# A nanobody against a gamma-glutamylcyclotransferase

A glutamate keeps unusually aromatic company on the gamma-glutamylcyclotransferase from Leptolyngbyaceae, sharing its part of the protein with two tyrosines and a phenylalanine. That patch and the neighboring loops form the site for the nanobody examined here. All structures and binding effects below are model predictions, untested at the bench.

Target sequence: MYPVFVYGTLKPQEAAYEKYCDPFVVSAQPAIMRGELFHLPQGYPAMTVGDRWIRGALLTFRDAAAIARIDHFEDYDPMRPPHANLYQRLRQPVFAITQQPLGTAWVYLMSPQQVCVLGGTRVDNGRWSKQLFPSI

Starting nanobody: QVQLQESGGGLVQPGGSLRLSCAASGSSLGFFIMGWYRQTPGNQRELVATISLLGYTDYADSLKGRFTISRENAENTVYLQMNSLKPEDTAIYYCKYEERQKGKGSDDYWGQGTQVTVSS

Predicted structure:
């Protein structure tokens, strides 16, 4: 089983879920993870390291092929030099919305420096939604 | 909503060179990967090269060393420098624009294709 924490367009009811997650997901539940959340002017979010609660979903997948598909969506390749990836894929503790521990999950993080370069704006309440940031 | 304008194809002798270009335009250009694919009659399109937003390149193994992809982000343009051309490089070359990080809807856009013909 492959647990992934998603906080943006891959969340249930967000635009990328149906294509990249729904056909492969075994379970989905609301979840939280420590970090900092930003909206990028390019129309999608980025999470960095940090100490705020970020609201997302814990998606569990049956096999590693789903991880490779999400890596493709995120343009992440472990064989690249780190600076050539926009996001890094890391494991971090994940929690139920009650703050009960759920173990660890994969998450795609962006460096704070790259968020600054891309013009990211902090999402103060830690919850990103396309409805709050409609695409142009 | 993304439009791709390809140029630079044509007829060239074996051993010659061509430089293809592809400019992307449209409303709401986002995070994207661009690439070149080629197609010969009776076959599927095959990868030639891709380049990420941050400049990371990937090539088909058989073309490594002869072809170079590059991009100019200020102009949203990618280039394919093709050197030491051989008759088997004859194909229609397509530019591809692949959006990443966006959701449902078109994730991929293709150019109209530009013909490259290598013959004596």
């Amino acid at each position: 089983m492959y647990p992934v924490f998603v906080y943006g367009t891959l969340k249930p009811q967000e635009a990328a879920y149906e294509k990249y997650c729904d056909p492969f997901v075994v379970s989905a539940q609301p979840a939280i993870m420590r970090g900092e959340l930003f909206h990028l002017p390019q129309g999608y979010p980025a999470m960095t390291v940090g100490d705020r609660w970020i609201r997302g979903a814990l998606l569990t997948f049956r096999d590693a092929a789903a991880i490779a598909r999400i890596d493709h969506f995120e343009d992440y390749d472990p064989m690249r030099p780190p600076h050539a990836n926009l996001y890094q894929r890391l494991r971090q503790p994940v929690f139920a919305i009650t703050q009960q521990p759920l173990g660890t999950a994969w998450v795609y993080l962006m460096s704070p420096q790259q968020v600054c370069v891309l013009g990211g704006t902090r999402v103060d309440n830690g919850r990103w939604s396309k409805q709050l940031f409609p695409s142009i | 909503q993304v439009q791709l304008q390809e140029s630079g194809g044509g007829l060239v002798q074996p051993g010659g060179s061509l430089r293809l270009s592809c400019a992307a335009s449209g409303s709401s250009l986002g995070f994207f990967i661009m690439g070149w694919y080629r197609q010969t009659p009776g076959n599927q399109r095959e990868l030639v090269a891709t380049i990420s937003l941050l400049g990371y390149t990937d090539y088909a193994d058989s073309l490594k060393g002869r072809f170079t992809i590059s991009r100019e982000n200020a102009e949203n343009t990618v280039y394919l420098q093709m050197n030491s051309l051989k008759p088997e490089d004859t194909a229609i070359y397509y530019c591809k624009y692949e959006e990443r990080q966006k959701g449902k809807g078109s994730d991929d856009y293709w150019g109209q294709g530009t013909q490259v013909t290598v013959s004596s």

Residues are numbered sequentially along each chain, without an antibody numbering scheme. Every swap is in the binder, and each variant is built on and compared with the running best.

At the outset, the binder's CDR1 loop lays Phe31 against target Tyr44, Asp75 and Leu86, while CDR2 covers much of the target's stretch from Arg80 to Leu86. From CDR3, Gln101 reaches the glutamate, target Glu74, and its neighbors Tyr44 and Tyr87.

## CDR2 and the target's Asp75–Ala84 stretch

Ser52Asn replaces a CDR2 serine that only grazes target Asp75, Arg80 and Ala84. The variant is a better predicted binder and becomes the running best. Asn52 hydrogen-bonds to Asp75 and to the backbone of Ala84, so the longer amide probably reaches partners that the short hydroxyl cannot.

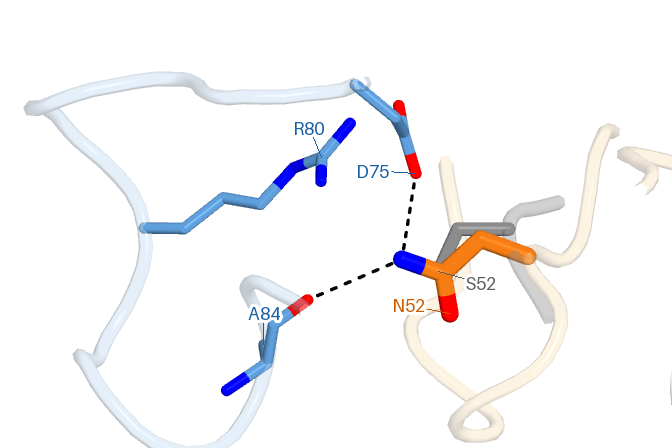
Ser52Asn beside target Asp75, Arg80 and Ala84, with the old side chain gray, the new one orange and target residues blue. Here and below, any dashes link polar atoms that lie close in one sampled model; the description keeps to bonds found in a majority of the models.

Tyr56Gln + Ser106Trp removes a ring resting on target Arg80, Pro81 and Ala84, and enlarges a CDR3 residue with no lasting contact. The predicted effect is strongly negative, and the model cannot place the binder reliably. Losing the ring's flat surface is a plausible cause, though the added tryptophan could also interfere.

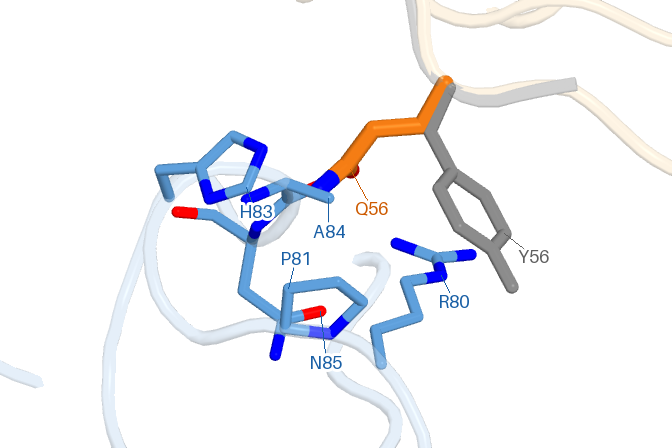
Tyr56Gln, overlaid on the earlier design's pose, near target Arg80, Pro81 and Ala84.

## Contacts around Glu74 and its surroundings

Leu29Thr + Gly30Ile + Leu53Ile + Arg100Lys touches all three loops. Binder Leu29 and Leu53 have no steady partners, Gly30 skims target Gln42, and Arg100 lies against target His72 and Phe73, hydrogen-bonding to the His72 backbone. The variant outperforms in silico, and all four swaps are carried forward.

Lys100 now sits among target Tyr44, Phe73 and Tyr87 and forms a salt bridge with Glu74. Binder Ile53 meets target Leu86, and binder Leu54 gains target Gln114, while positions 29 and 30 remain peripheral. Lysine suits an acid ringed by aromatics, offering a hydrocarbon stem and a charged tip, but this variant alone cannot apportion the credit.

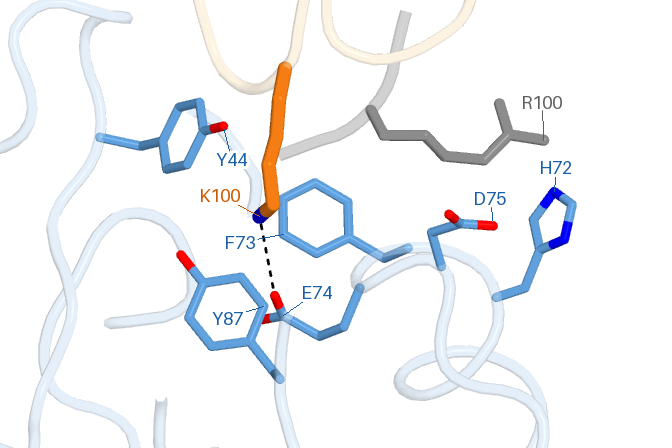
Arg100Lys with target Tyr44, His72, Phe73, Glu74 and Tyr87.

Tyr56Phe takes the hydroxyl off the ring that lies on target Arg80 and Ala84. Predicted binding is essentially unchanged, and tyrosine stays. Phenylalanine keeps both contacts, suggesting that the hydroxyl contributes little.

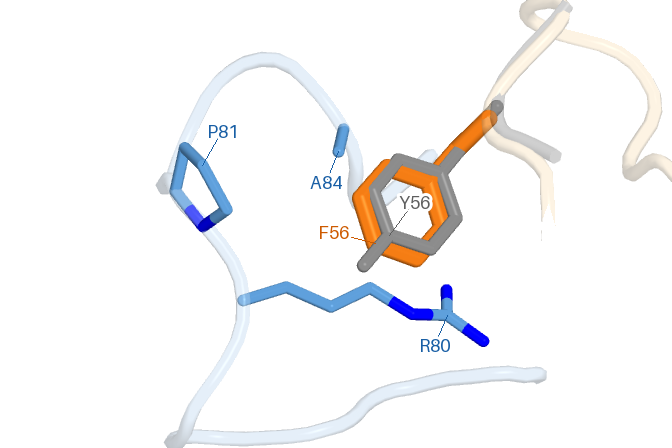
Tyr56Phe beside target Arg80, Pro81 and Ala84.

Lys100Arg reverses a single swap, at the residue paired with target Glu74 amid the aromatic rings. The variant is predicted to bind more weakly, so lysine is retained. Arginine keeps the salt bridge and even adds a hydrogen bond to target Tyr87. Its broad guanidinium group may fit the space less comfortably than lysine's compact amine.

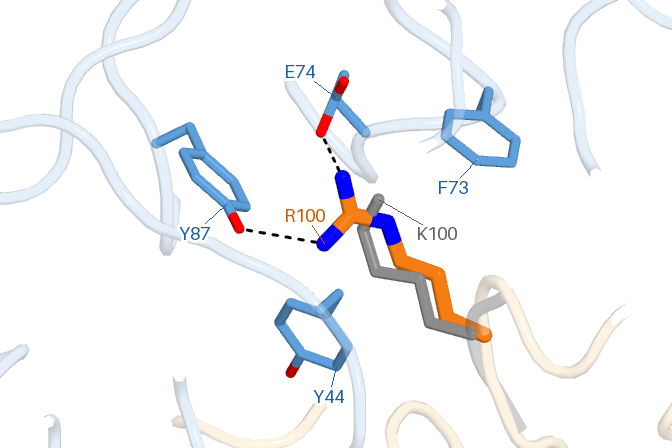
Lys100Arg among target Tyr44, Phe73, Glu74 and Tyr87.

Gly103Ile adds a branched side chain where CDR3 brushes target Ala15. The predicted effect is neutral, and the swap is not kept. Isoleucine finds no regular partner, so the added hydrophobic surface apparently goes unused.

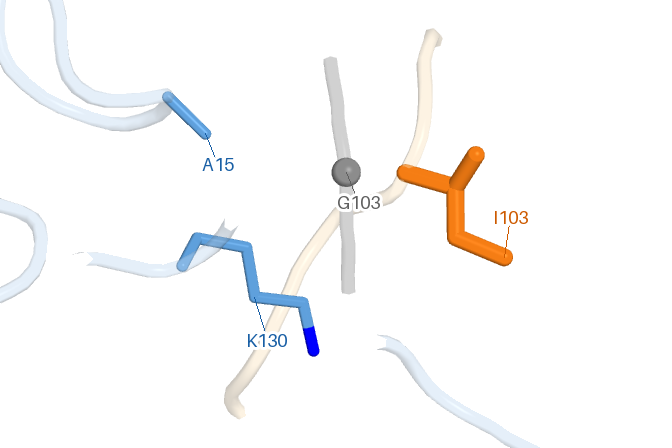
Gly103Ile with target Ala15 and Lys130.

Thr29Ser + Lys100Gln trims a residue that grazes target Pro41 and Gln42, and neutralizes the partner of target Glu74. This pair is predicted to destabilize the complex severely, and no dependable pose emerges. Glutamine cannot form a salt bridge, which makes the lost charge the likelier cause, although the swaps are not separated here.

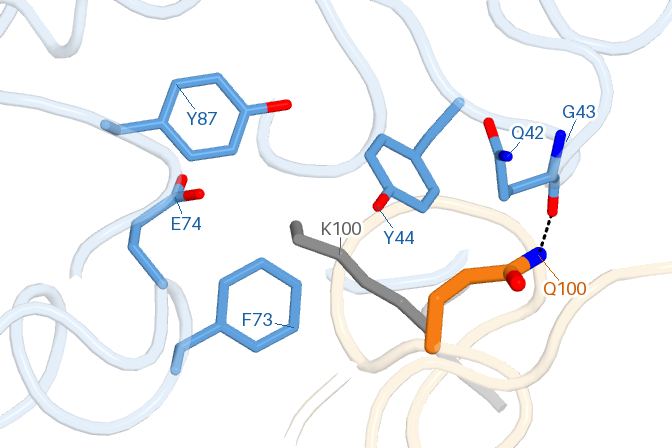
Lys100Gln near target Tyr44, Phe73, Glu74 and Tyr87.

## CDR2 along Arg80–Leu86, with the flanking loops

Ile33Val + Asn52Ser + Ile53Val + Tyr56Phe makes four side chains smaller. In order, the old residues skim target Asp75, hydrogen-bond to Asp75 and Ala84, touch Leu86, and rest on Arg80 and Ala84. The variant is a far poorer predicted binder, with no trustworthy placement. Since Tyr56Phe is neutral alone, suspicion falls on giving up the Asn52 hydrogen bonds while shortening two hydrophobic side chains.

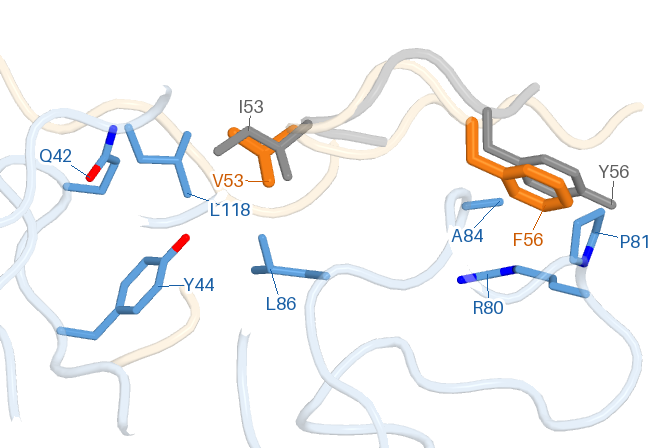
Tyr56Phe and Ile53Val, with target residues including Arg80, Ala84, Leu86 and Leu118.

Asn52Arg + Ile53Ser + Tyr56Trp + Gln101His alters the same three CDR2 residues, which face target Asp75, Arg80, Ala84 and Leu86, along with a glutamine now lying on target Phe73. It underperforms badly in silico. Arg52 forms a salt bridge with Asp75, but loses asparagine's hydrogen bonds and brings positive charge close to Arg80. Ser53 lets go of Leu86, Trp56 adds target Pro81, and His101 shifts to target Thr9.

Elsewhere, binder Thr29 gains target Gln42, while binder Phe32 and Leu54 lose target Glu74 and Gln114, respectively. Repulsion and lost packing probably outweigh the new contacts.

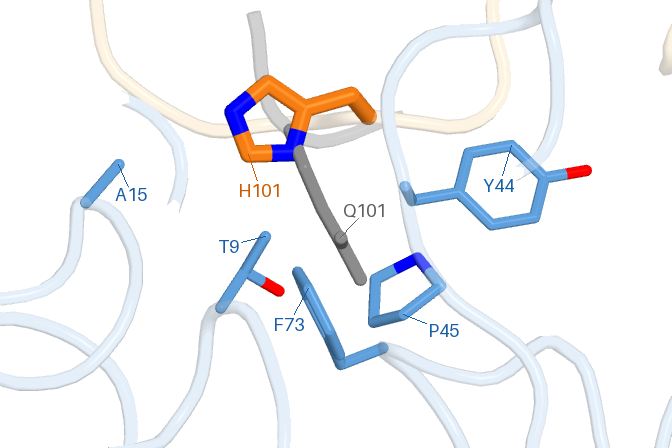
Gln101His near target Thr9, Tyr44 and Phe73.

Thr29Pro + Ile33Val + Leu54Ile + Tyr56Phe changes two lightly engaged CDR1 residues, the ring at 56, and a leucine nestled against target Ala84, Asn85, Leu86 and Gln114. The predicted effect is negative. Pro29 settles against target Gln42 and the other three keep their partners, so the contacts do not explain the decline.

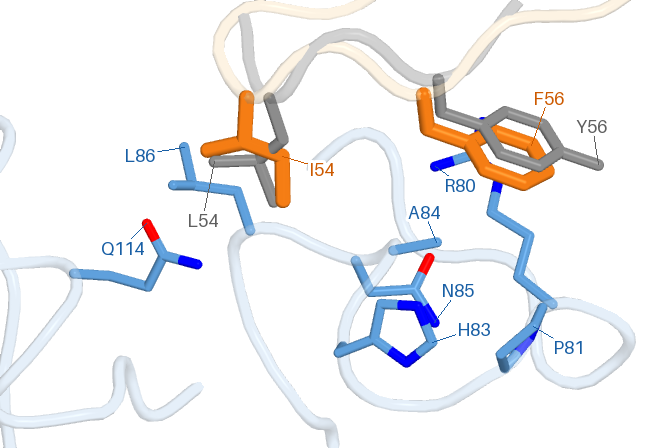
Leu54Ile and Tyr56Phe beside target Arg80, Ala84, Asn85, Leu86 and Gln114.

Thr29Val + Ile53Leu + Leu54Gly + Lys102Arg deletes that leucine's side chain and reshapes its neighbor on target Leu86. The other two old residues make only glancing contacts, Thr29 with target Pro41 and Gln42, and Lys102 with target Ser135. The variant is predicted to bind much more weakly, and its position is uncertain. Glycine at 54 would leave a gap and loosen the loop, a reasonable but unisolated explanation.

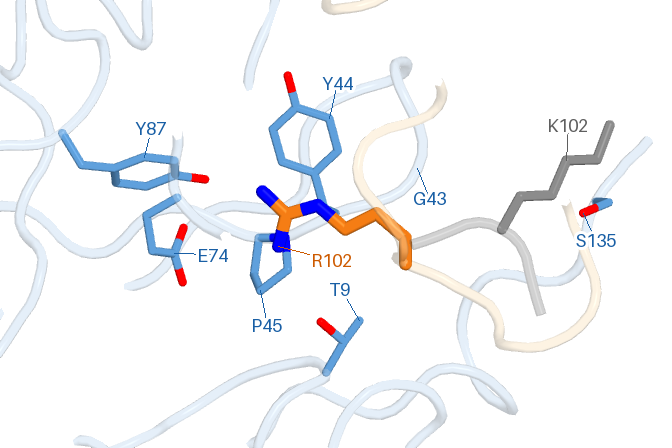
Lys102Arg, overlaid on the earlier design's pose, with target Thr9, Tyr44, Glu74 and Ser135.

## The Glu74 pocket and the CDR2 patch

Thr29Ser + Lys100Arg again changes the residue near target Pro41 and Gln42 together with the partner of Glu74, this time preserving the charge. The result is a poorer predicted binder. Arg100 retains the salt bridge, Ser29 still skims Gln42, and binder Ile30 closes in on it. Because Ser29 is compatible with a defined pose here, the much larger loss with Thr29Ser + Lys100Gln points to glutamine.

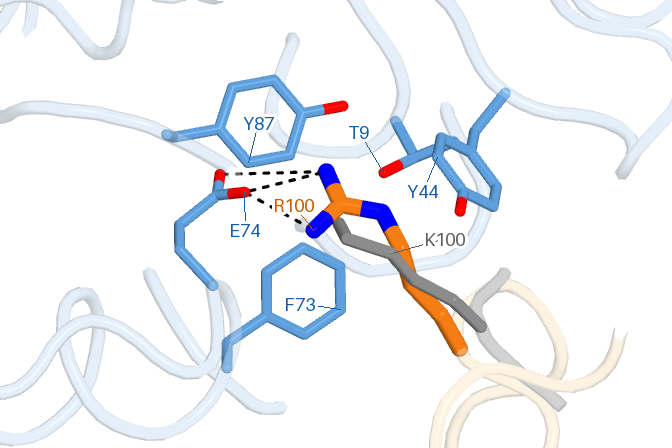
Lys100Arg with target Thr9, Tyr44, Phe73, Glu74 and Tyr87.

Leu54Phe + Tyr56Phe puts a ring in place of the leucine against target Ala84, Asn85, Leu86 and Gln114, and removes the hydroxyl from the ring on Arg80. The predicted effect is sharply negative, leaving no convincing pose. With Tyr56Phe harmless alone, Phe54 is the probable cause, perhaps because it is too bulky for leucine's space.

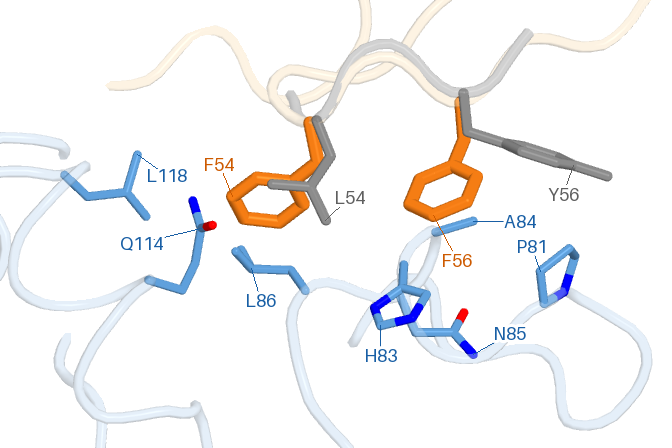
Leu54Phe and Tyr56Phe, overlaid on the earlier design's pose, near target Ala84, Asn85, Leu86 and Gln114.

Ser28Thr + Ile30Asn + Lys100Arg + Gln101Glu changes a serine that now lacks a steady partner, an isoleucine grazing target Gln42, and the CDR3 pair at target Glu74 and Phe73. The combination is predicted to destabilize the complex. Yet Thr28 hydrogen-bonds to the backbone of target Ile136, Glu101 forms a salt bridge with target Lys130, and Asn30 stays near Gln42. Arg100 still pairs with Glu74 but is unfavorable alone, and the new bonds apparently fail to compensate.

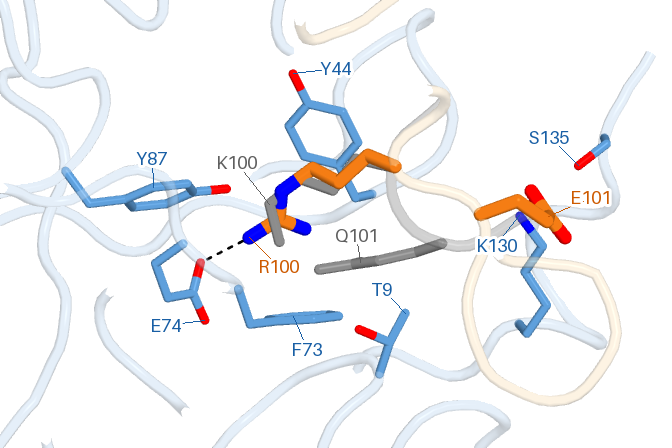
Lys100Arg and Gln101Glu with target Tyr44, Glu74, Tyr87 and Lys130.

## Positions 53–57 and their CDR3 companions

Tyr56Asn exchanges the ring on target Arg80 and Ala84 for a small amide. In silico the variant underperforms by a wide margin, and the model finds no settled arrangement. This lone swap suggests that the ring's broad surface is needed, and it supports the same reading of the earlier Tyr56Gln.

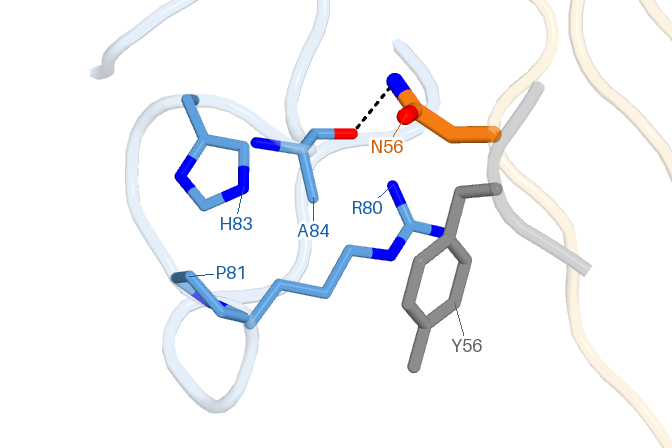
Tyr56Asn near target Arg80, Pro81, His83 and Ala84.

Ile53Val + Lys104Glu shortens the residue on target Leu86 and reverses a charge that brushes target Ala15. The pair is predicted to bind more weakly, although both contacts persist. Valine may fill the space less well, or glutamate may be unwelcome near target Glu18, which pairs with Lys104 in the starting design.

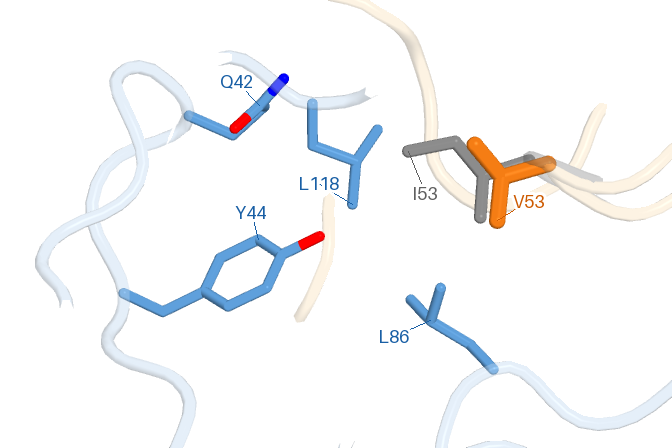
Ile53Val with target Gln42, Tyr44, Leu86 and Leu118.

Tyr56Trp enlarges the ring over target Arg80 and Ala84. It is neither a better nor a poorer predicted binder, so tyrosine remains. The indole keeps both contacts and extends to target Pro81, consistent with a surface that accepts aromatic rings of different sizes.

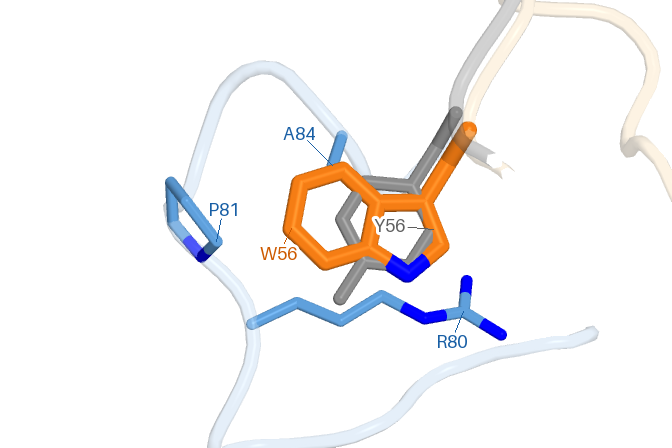
Tyr56Trp beside target Arg80, Pro81 and Ala84.

Thr57Pro + Glu99Leu changes one residue in CDR2 and one in CDR3, neither in steady contact with the target. The pair is predicted to stabilize the complex and becomes the running best. The new residues make no lasting contacts either, though binder Tyr56 gains target Pro81. The explanation may be indirect: proline could stiffen CDR2, and leucine removes a negative charge beside Lys100. Neither swap is tested alone.

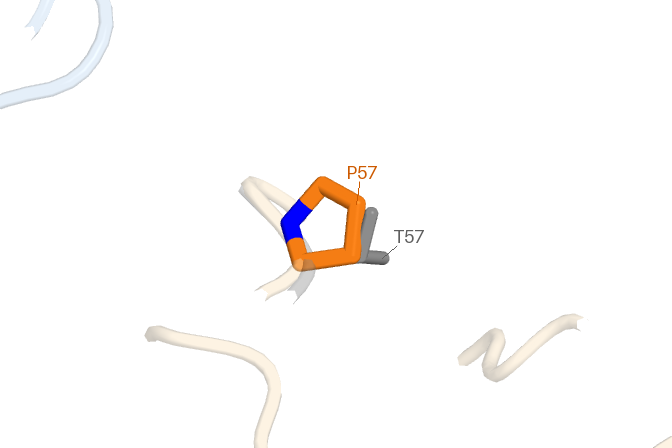
Thr57Pro, with no target residue close enough to be drawn.

## The resulting complex

The best design overall carries Leu29Thr + Gly30Ile + Ser52Asn + Leu53Ile + Thr57Pro + Glu99Leu + Arg100Lys. It is a far better predicted binder than the starting nanobody, and its interface is modelled with moderate confidence.

Final nanobody: QVQLQESGGGLVQPGGSLRLSCAASGSSTIFFIMGWYRQTPGNQRELVATINILGYPDYADSLKGRFTISRENAENTVYLQMNSLKPEDTAIYYCKYELKQKGKGSDDYWGQGTQVTVSS

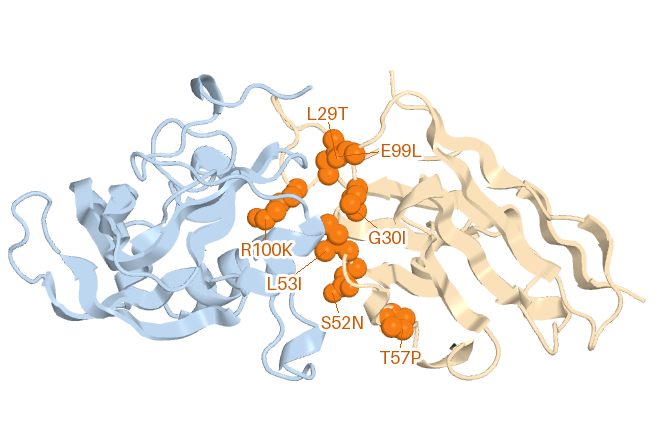
The whole final complex, with the target pale blue, the binder pale orange and side chains that differ from the start as orange spheres.

## What this target wants from a binder

The predictions favor lysine at binder position 100, paired with target Glu74 among Tyr44, Phe73 and Tyr87. Arginine is second best there, and neutral glutamine appears very costly. In the final model, binder Phe32 also covers target Tyr44, Glu74 and Asp75, and binder Gln101 meets target Thr9 and Lys130, though neither is tested alone.

In CDR2, they favor asparagine at 52, bonding to target Asp75 and the Ala84 backbone, and an aromatic ring at 56 over target Arg80 and Ala84. Tyrosine, phenylalanine and tryptophan serve about equally. With less certainty, they favor isoleucine at 53 against target Leu86 and Leu118, and leucine at 54 against target Ala84, Asn85, Leu86 and Gln114. Pro57 and Leu99 help as a pair without steady target contact.

The predictions argue against amides at 56 and, on evidence from combined swaps, against glycine or phenylalanine at 54, smaller side chains at 53, and arginine at 52 beside target Arg80. Extra hydrogen bonds or salt bridges do not by themselves ensure tighter predicted binding, and the fit of each side chain seems to matter as much.